User: The target is a DUF4440 domain-containing protein from Acrobeloides nanus: MVLSQAQIDEIASNFHEKFVKFLALRDPLKVAACYEPNAVLIQSGQETKVWFGREQITQMLKLFLANYNPNAGDKLTQSLATPNGEYVILQGICEEGGNWKPYEVVLRKQSDGSYLITRDEFKV

The starting design is a 75-residue minibinder: SSEPLSFLETIDLVNDFVAALRASGKLSEAAIETAQSKVVDALAEKMAKGMPTEEEVEEVLAEVEEEVEEEEEEQ

Co-folded model of the target and the binder:
Amino acid sequence: MVLSQAQIDEIASNFHEKFVKFLALRDPLKVAACYEPNAVLIQSGQETKVWFGREQITQMLKLFLANYNPNAGDKLTQSLATPNGEYVILQGICEEGGNWKPYEVVLRKQSDGSYLITRDEFKV
Amino acid sequence: SSEPLSFLETIDLVNDFVAALRASGKLSEAAIETAQSKVVDALAEKMAKGMPTEEEVEEVLAEVEEEVEEEEEEQ
Repeated sequence: MVLSQAQIDEIASNFHEKFVKFLALRDPLKVAACYEPNAVLIQSGQETKVWFGREQITQMLKLFLANYNPNAGDKLTQSLATPNGEYVILQGICEEGGNWKPYEVVLRKQSDGSYLITRDEFKV
Repeated sequence: SSEPLSFLETIDLVNDFVAALRASGKLSEAAIETAQSKVVDALAEKMAKGMPTEEEVEEVLAEVEEEVEEEEEEQ
């Protein structure tokens, strides 16, 4: 069965709203639980850094959320998916230090039908 | 440096610290994980009040390293 764009947008926006809500709570464990156990978090741009797996991502999130501004801008600009919805891709821009920077988040459908992040990339 | 660090610069110092501990061969992996967790928790607490300088981060790193080395020696 091929997903419609409306179905893709609904999956992406529901996930994005949940993720942003957890960021605003500044709860690194709740945010980390949105990632697969073996997910990767990627900083790209001038310098590449990678955090492999939920444990490394948790440690990074503890530092990231400590001074997080929940009012920083964030705009989901596009949602894509594989035809069967196994992967859903969120693309957007977020504000950091007065500048808007792109991000791309790849969700993977779990056996229970929920979605978790398998790959998260932000550019600096 | 007397200037507050960015989040990314702070992460760099923590990652370098953990890598140096591992390369030294002086601590078990469990002790290194404890050191990382203690550093992250201490820095997160400071960062909630304002971004630290490099000197402030290095002070935390040194304090935690000493504490973990003493704990490892006590059995």

Where do they meet?

Advisor: The site includes a helical stretch of the target carrying Met60, Lys62, Leu63 and Phe64, the loop residue Asn67, and strand residues such as Lys49, Trp51 and Val124. The binder faces it with its first two helices. All structures and binding outcomes here are computed, not measured.

User: Binder Ser37 grazes target Gln59, and binder Val40 packs against target Lys62 and Leu63. Does Ser37Asn+Val40Glu reduce binding?

Advisor: Yes, predicted binding falls sharply, and the mutant has no reliable pose. A charge beside target Leu63 may be costly, though the two mutations cannot be separated.

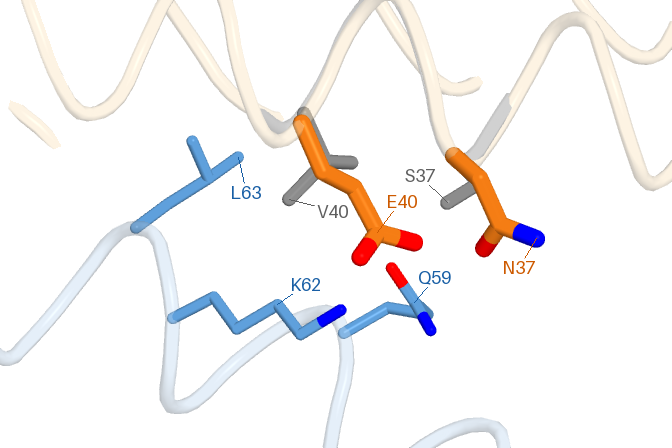
Ser37Asn+Val40Glu overlaid on the earlier pose near target Gln59, Lys62 and Leu63, with old side chains gray, new ones orange and target residues blue. These views use one predicted model apiece and draw its polar contacts as dashes; only those that persist from model to model count as bonds in the text.

User: Binder Leu8 rests on target Val124, and binder Ile11 on target Leu63. Could Leu8Phe+Ile11Pro give a tighter hold?

Advisor: No, the predicted hold is much looser, with no dependable placement. Proline lacks a backbone amide hydrogen and probably disrupts the first helix.

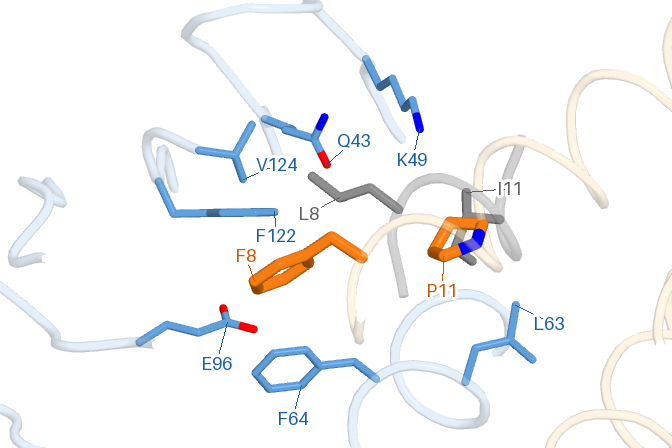
Leu8Phe+Ile11Pro near target Leu63 and Val124.

User: Imagine Asp12Glu+Val40Asp+Leu43Met+Ala48Val. Asp12 forms a salt bridge with target Lys49, close to target Glu47. Val40 sits on target Lys62 and Leu63, while Leu43 brushes target Leu63, and Ala48 target Ala66 and Asn67. How would affinity compare?

Advisor: Predicted affinity is far lower, and the docking is uncertain. An acid again replaces the nonpolar Val40, one suspect among four.

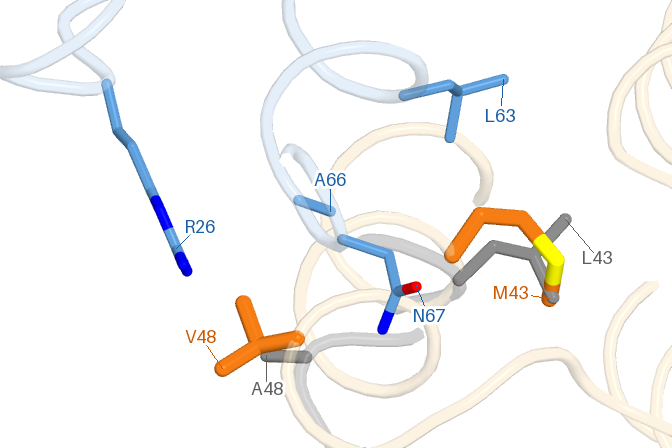
Leu43Met and Ala48Val overlaid on the earlier pose near target Leu63, Ala66 and Asn67.

User: Binder Phe7 packs on target Met60, Leu63 and Phe64. Binder Asp41 pairs with target Lys62, and binder Met47 lies on target Leu63, with a backbone hydrogen bond to target Asn67. Does Phe7Trp+Val40Gln+Asp41Gln+Met47Tyr reduce binding?

Advisor: Yes, heavily, and the prediction finds no convincing pose. Removing a salt-bridging charge while reshaping three nonpolar contacts may be too much at once.

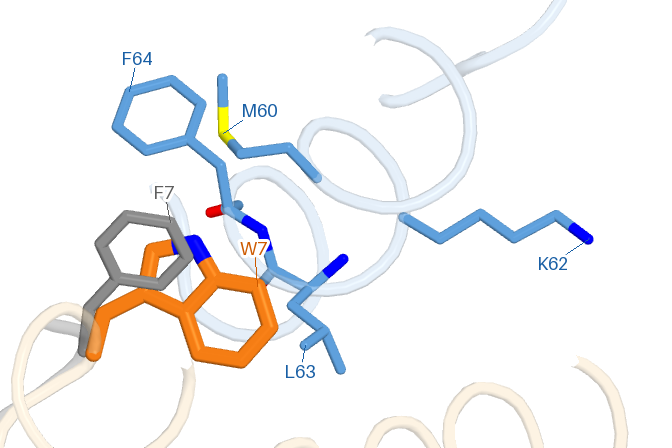
Phe7Trp overlaid on the earlier pose near target Met60, Leu63 and Phe64.

User: Could Phe7Leu+Leu8Tyr+Val40Ser+Ala44Phe tighten the hold? Besides three packing residues, it changes Ala44, which lightly touches target Lys62, Leu63 and Ala66.

Advisor: No, the modelled hold is far looser, without a trustworthy pose. Shrinking binder positions 7 and 40 may leave gaps, while a ring at 44 may crowd the target helix.

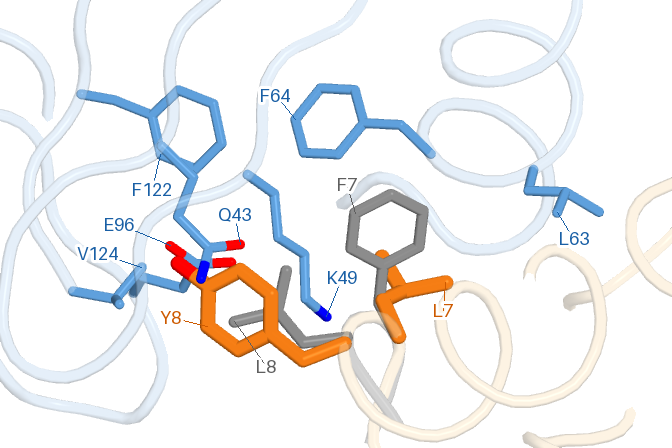
Phe7Leu and Leu8Tyr overlaid on the earlier pose near target Leu63, Phe64 and Val124.

User: How would Val14Ile+Met47Leu+Ala48Gly compare? Val14 skims target Leu63, and the other two face target Leu63, Ala66 and Asn67.

Advisor: Expected affinity is much lower, and no clear pose emerges. Branched leucine may fit less well than flexible methionine, and glycine tends to destabilize helices.

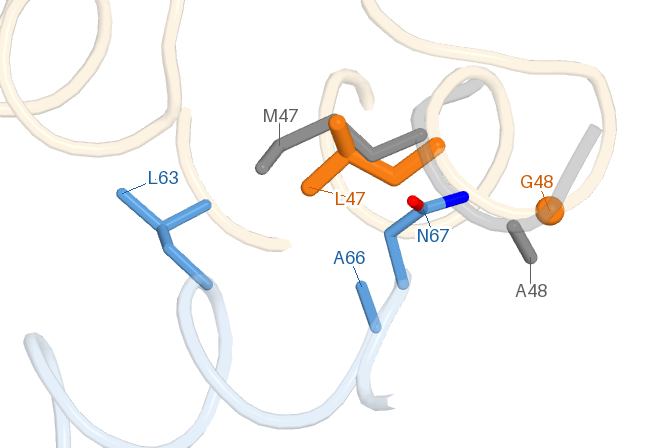
Met47Leu and Ala48Gly overlaid on the earlier pose near target Leu63, Ala66 and Asn67.

User: Does Gln36Met+Ala44Leu+Met47Leu reduce binding? Gln36 has no consistent contact, while Ala44 and Met47 both meet target Leu63.

Advisor: Yes, the predicted drop is large, and placement is unreliable. Two branched side chains may pack awkwardly against the target helix.

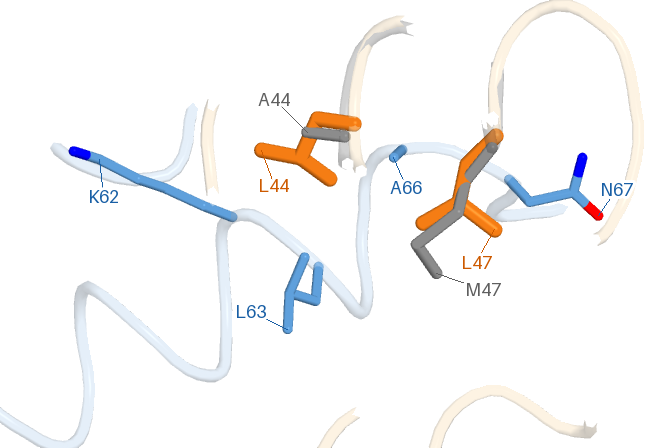
Ala44Leu and Met47Leu overlaid on the earlier pose near target Lys62, Leu63 and Ala66.

User: Ser2 has no regular target contact, and Ile11 leans on target Leu63. Could Ser2Asn+Ile11Leu give a tighter hold?

Advisor: Yes, the predicted hold is tighter, and this becomes the working design. Binder Leu11 now packs on target Trp51, while binder Asn2 makes no lasting contact. Leucine branches farther from the backbone and favors helices, which may help, although its effect is not isolated.

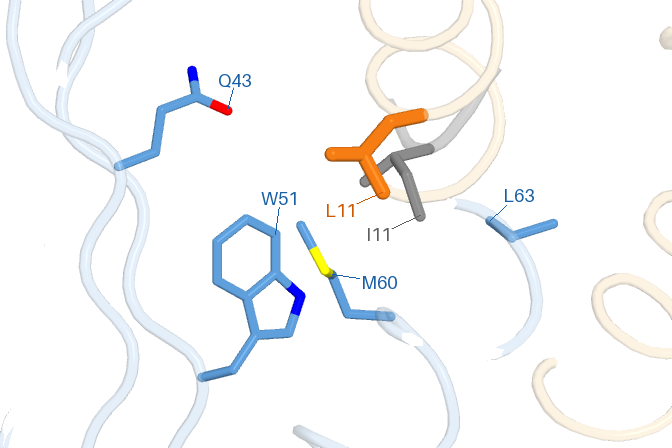
Ile11Leu near target Trp51, Met60 and Leu63.

User: Imagine the working design with Ala44Met+Met47Tyr. Ala44 still only grazes the target helix, and Met47 now packs on target Ala66 as well as Leu63. What happens to affinity?

Advisor: It is predicted to be far lower, with no credible pose. There may be too little room for both larger side chains.

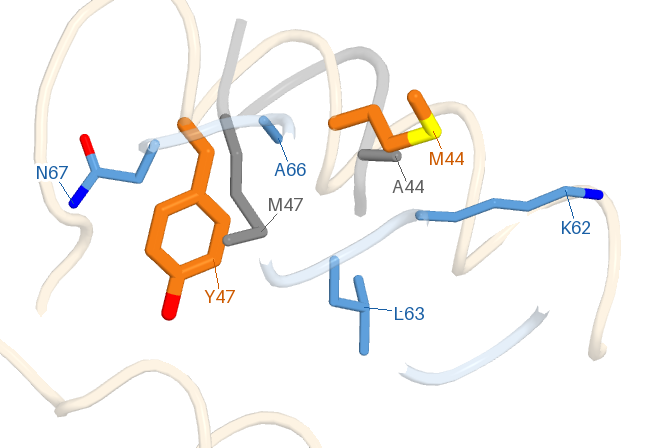
Ala44Met+Met47Tyr near target Leu63, Ala66 and Asn67.

User: Does Phe7Trp+Asp12Pro reduce binding? Phe7 covers target Met60, Leu63 and Phe64, and Asp12 pairs with target Lys49.

Advisor: Yes, predicted binding is much weaker. Binder Trp7 keeps the same partners, but binder Pro12 loses the salt bridge. That loss and a strained helix are plausible causes, without clearing tryptophan.

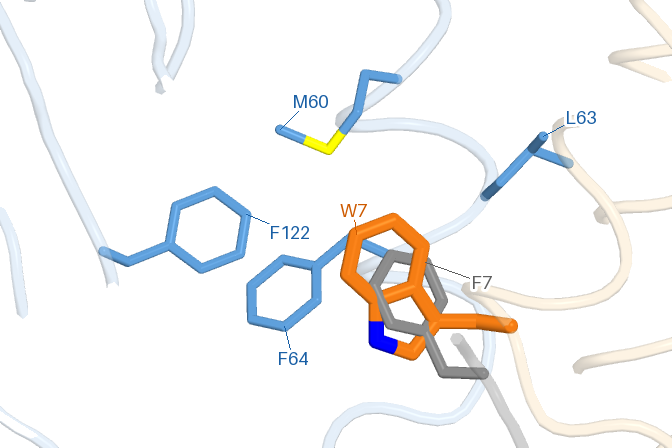
Phe7Trp near target Met60, Leu63 and Phe64.

User: Leu8 contacts target Val124, and Met51, in a binder loop, rests on target Asn67. Could Leu8Phe+Met51Arg strengthen the hold?

Advisor: No, the computed hold is much looser. Binder Phe8 reaches target Glu96 and Phe122 as well as Val124, but binder Arg51 hardly meets target Asn67. The lost loop packing may matter, or the ring may fit poorly despite its extra contacts.

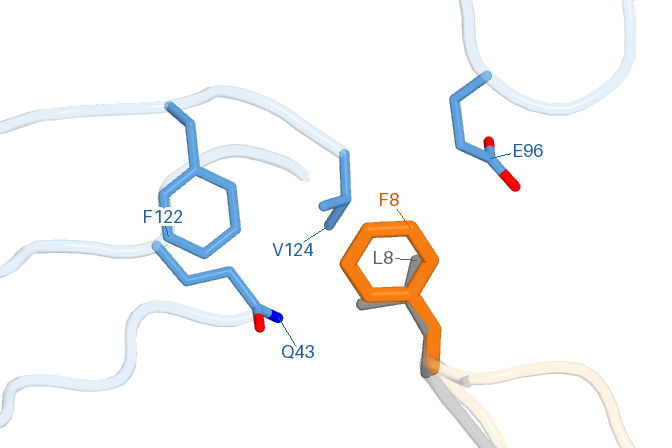
Leu8Phe near target Glu96, Phe122 and Val124.

User: How would Val40Thr+Met47Ser compare? Val40 now lies against target Gln59, Lys62 and Leu63, and Met47 against target Leu63 and Ala66.

Advisor: Predicted affinity is far lower, and the binder has no well-defined position. Threonine keeps valine's shape, but both mutations add hydroxyls, probably weakening the nonpolar cover over target Leu63.

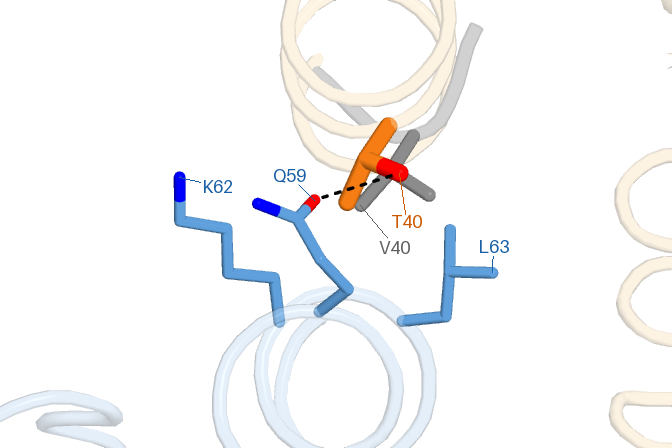
Val40Thr near target Gln59, Lys62 and Leu63.

User: Does Leu8Asn+Asn15Glu+Lys38Arg reduce binding? Leu8 packs on target Val124, Asn15 brushes target Lys49 and Trp51, and Lys38 has no stable contact.

Advisor: No, predicted binding increases, and all three carry forward. Binder Asn8 hydrogen-bonds to target Gln43, and binder Glu15 packs against target Lys49 and forms a salt bridge with it. Binder Leu11 also gains that lysine, while binder Arg38 makes no steady contact. A second acid beside the lysine plausibly helps, but the credit cannot be divided.

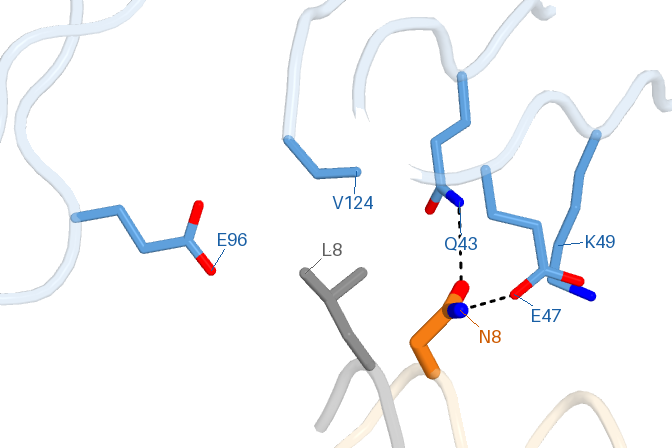
Leu8Asn near target Gln43, Lys49 and Val124.

User: Could Ser37Tyr+Ala44Asn+Ala48Tyr tighten the new working design's hold? All three old residues just skim the target helix, between Gln59 and Ala66.

Advisor: No, a far looser hold is predicted, with no reliable pose. Small residues may be what lets the helices lie close together.

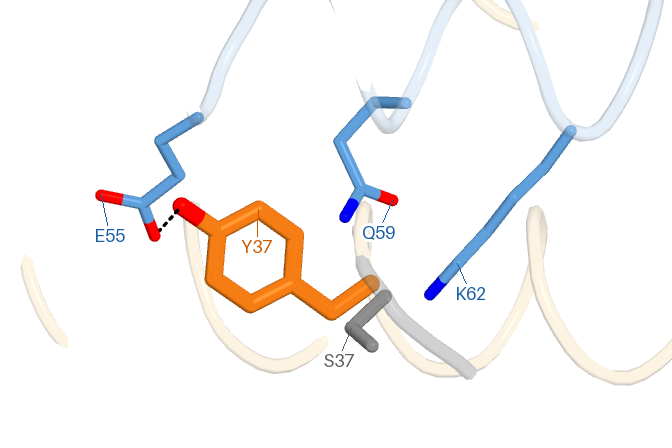
Ser37Tyr near target Glu55, Gln59 and Lys62.

User: Imagine Glu15Arg+Asp41Glu, where the old residues form salt bridges with target Lys49 and Lys62, respectively. How does affinity compare?

Advisor: It is much lower in the prediction, and the pose is uncertain. Arginine probably repels target Lys49, and the longer acid at binder position 41 may also fit differently.

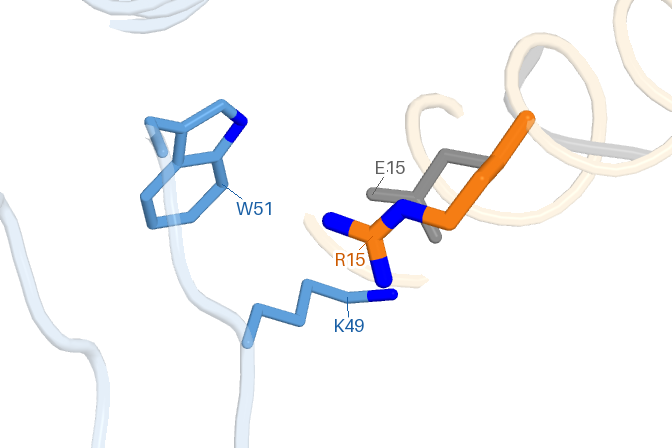
Glu15Arg overlaid on the earlier pose near target Lys49 and Trp51.

User: Does Glu15Trp+Val40Asn+Met47Glu reduce binding? Glu15 pairs with target Lys49, and the other two pack on target Leu63.

Advisor: Yes, the predicted loss is large, with no convincing placement. Removing a salt-bridging acid and putting polar groups around the leucine could both contribute.

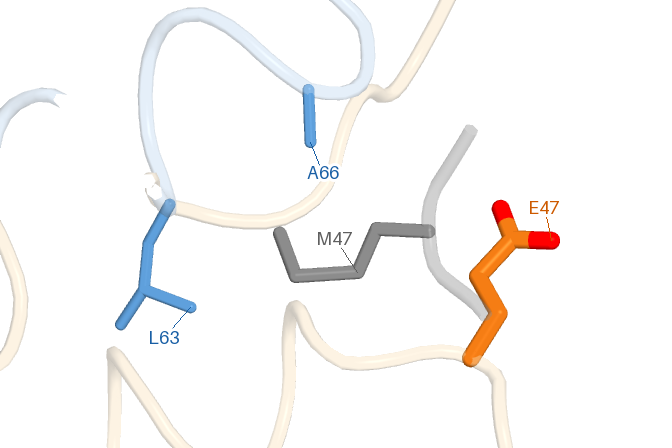
Met47Glu overlaid on the earlier pose near target Leu63 and Ala66.

User: Could Glu3Arg+Thr10Ile+Ala20Ser+Glu73Ala give a tighter hold? None of these residues consistently touches the target.

Advisor: Yes, a tighter hold is predicted, making this the working design. The new residues make no steady contacts either, and binder Asn8 loses its hydrogen bond to target Gln43. The contacts do not explain the gain.

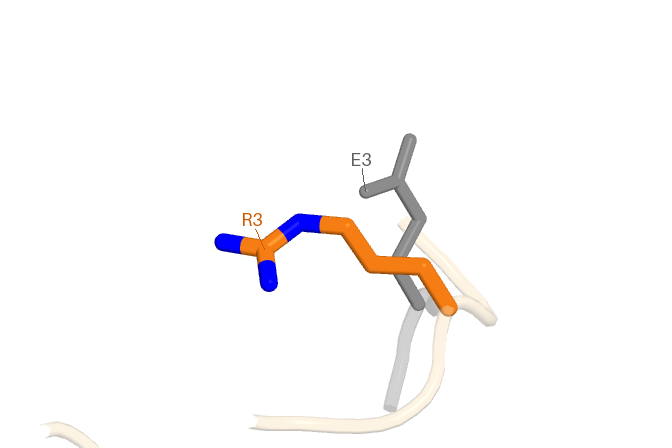
Glu3Arg, with no target residue near enough to draw.

User: How would Asp41Ser+Gly50Ala compare? Asp41 pairs with target Lys62, and Gly50, in the binder loop, grazes target Asn67.

Advisor: Modelled affinity is far lower. Neither new residue keeps a target contact, and binder Glu15 stops packing on target Lys49. The missing salt bridge to target Lys62 is a likely cause, though alanine may also strain the loop.

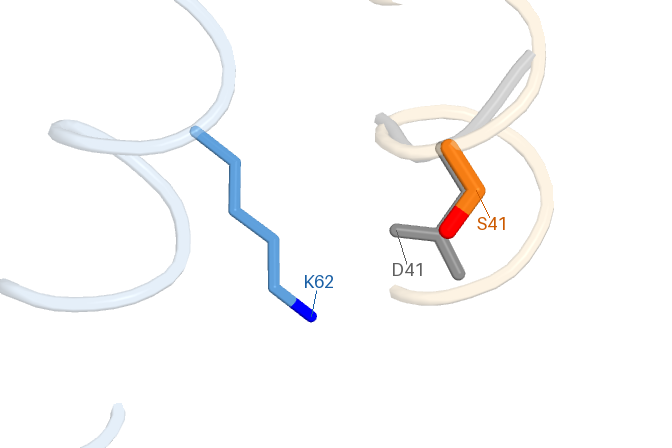
Asp41Ser near target Lys62.

User: Leu11 packs on target Lys49 and Trp51, and Ala48 lightly touches target Ala66. Does Leu11Glu+Ala48Tyr reduce binding?

Advisor: Yes, predicted binding falls. Binder Glu11 keeps both partners and adds target Leu63, while binder Tyr48 packs on target Arg26 and Ala66. Binder Asn8 regains its hydrogen bond, but binder Glu15 loses its packing on target Lys49. Partly burying a charge among nonpolar residues may outweigh the added contacts.

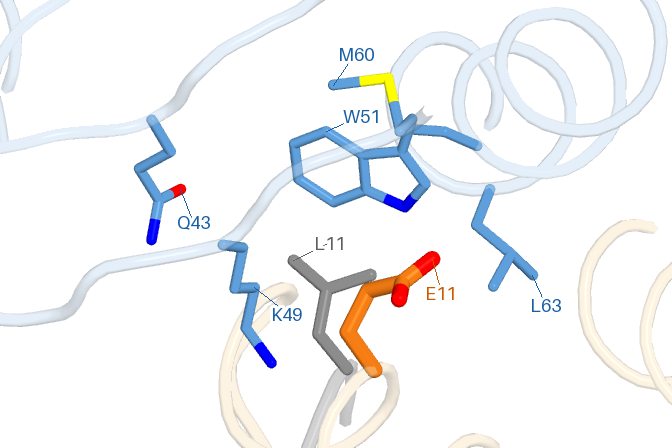
Leu11Glu near target Lys49, Trp51 and Leu63.

User: Which design is best overall?

Advisor: It is the working design, which combines Ser2Asn+Ile11Leu, Leu8Asn+Asn15Glu+Lys38Arg and Glu3Arg+Thr10Ile+Ala20Ser+Glu73Ala. Its interface is confidently modelled, and it is predicted to bind far better than the starting design.

Its sequence is: SNRPLSFNEILDLVEDFVASLRASGKLSEAAIETAQSRVVDALAEKMAKGMPTEEEVEEVLAEVEEEVEEEEAEQ

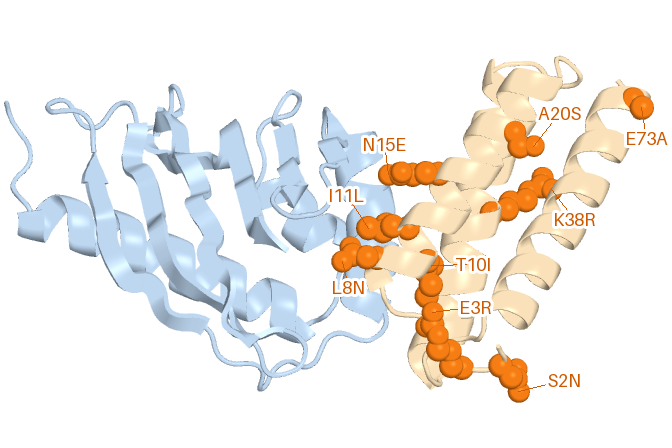
The final complex, with the target pale blue, the binder pale orange and side chains that differ from the start as orange spheres.

User: What does this target want from a binder?

Advisor: The predictions favor nonpolar packing flanked by acids. Binder Phe7, Val40 and Met47 surround target Leu63, with Phe7 also covering target Met60 and Phe64. Binder Leu11 rests on target Lys49 and Trp51. At target Asn67, binder Met47 supplies a backbone hydrogen bond and binder Met51 adds packing. Binder Asp12 and Glu15 pair with target Lys49, and binder Asp41 with target Lys62. Binder position 8 tolerates a small polar residue.

Because every mutant combines mutations, the warnings are inferences. The predictions disfavor proline in the first helix, polar or charged residues at binder positions 11, 40 and 47, loss of the acids facing the lysines, and extra bulk at binder positions 37, 44 and 48.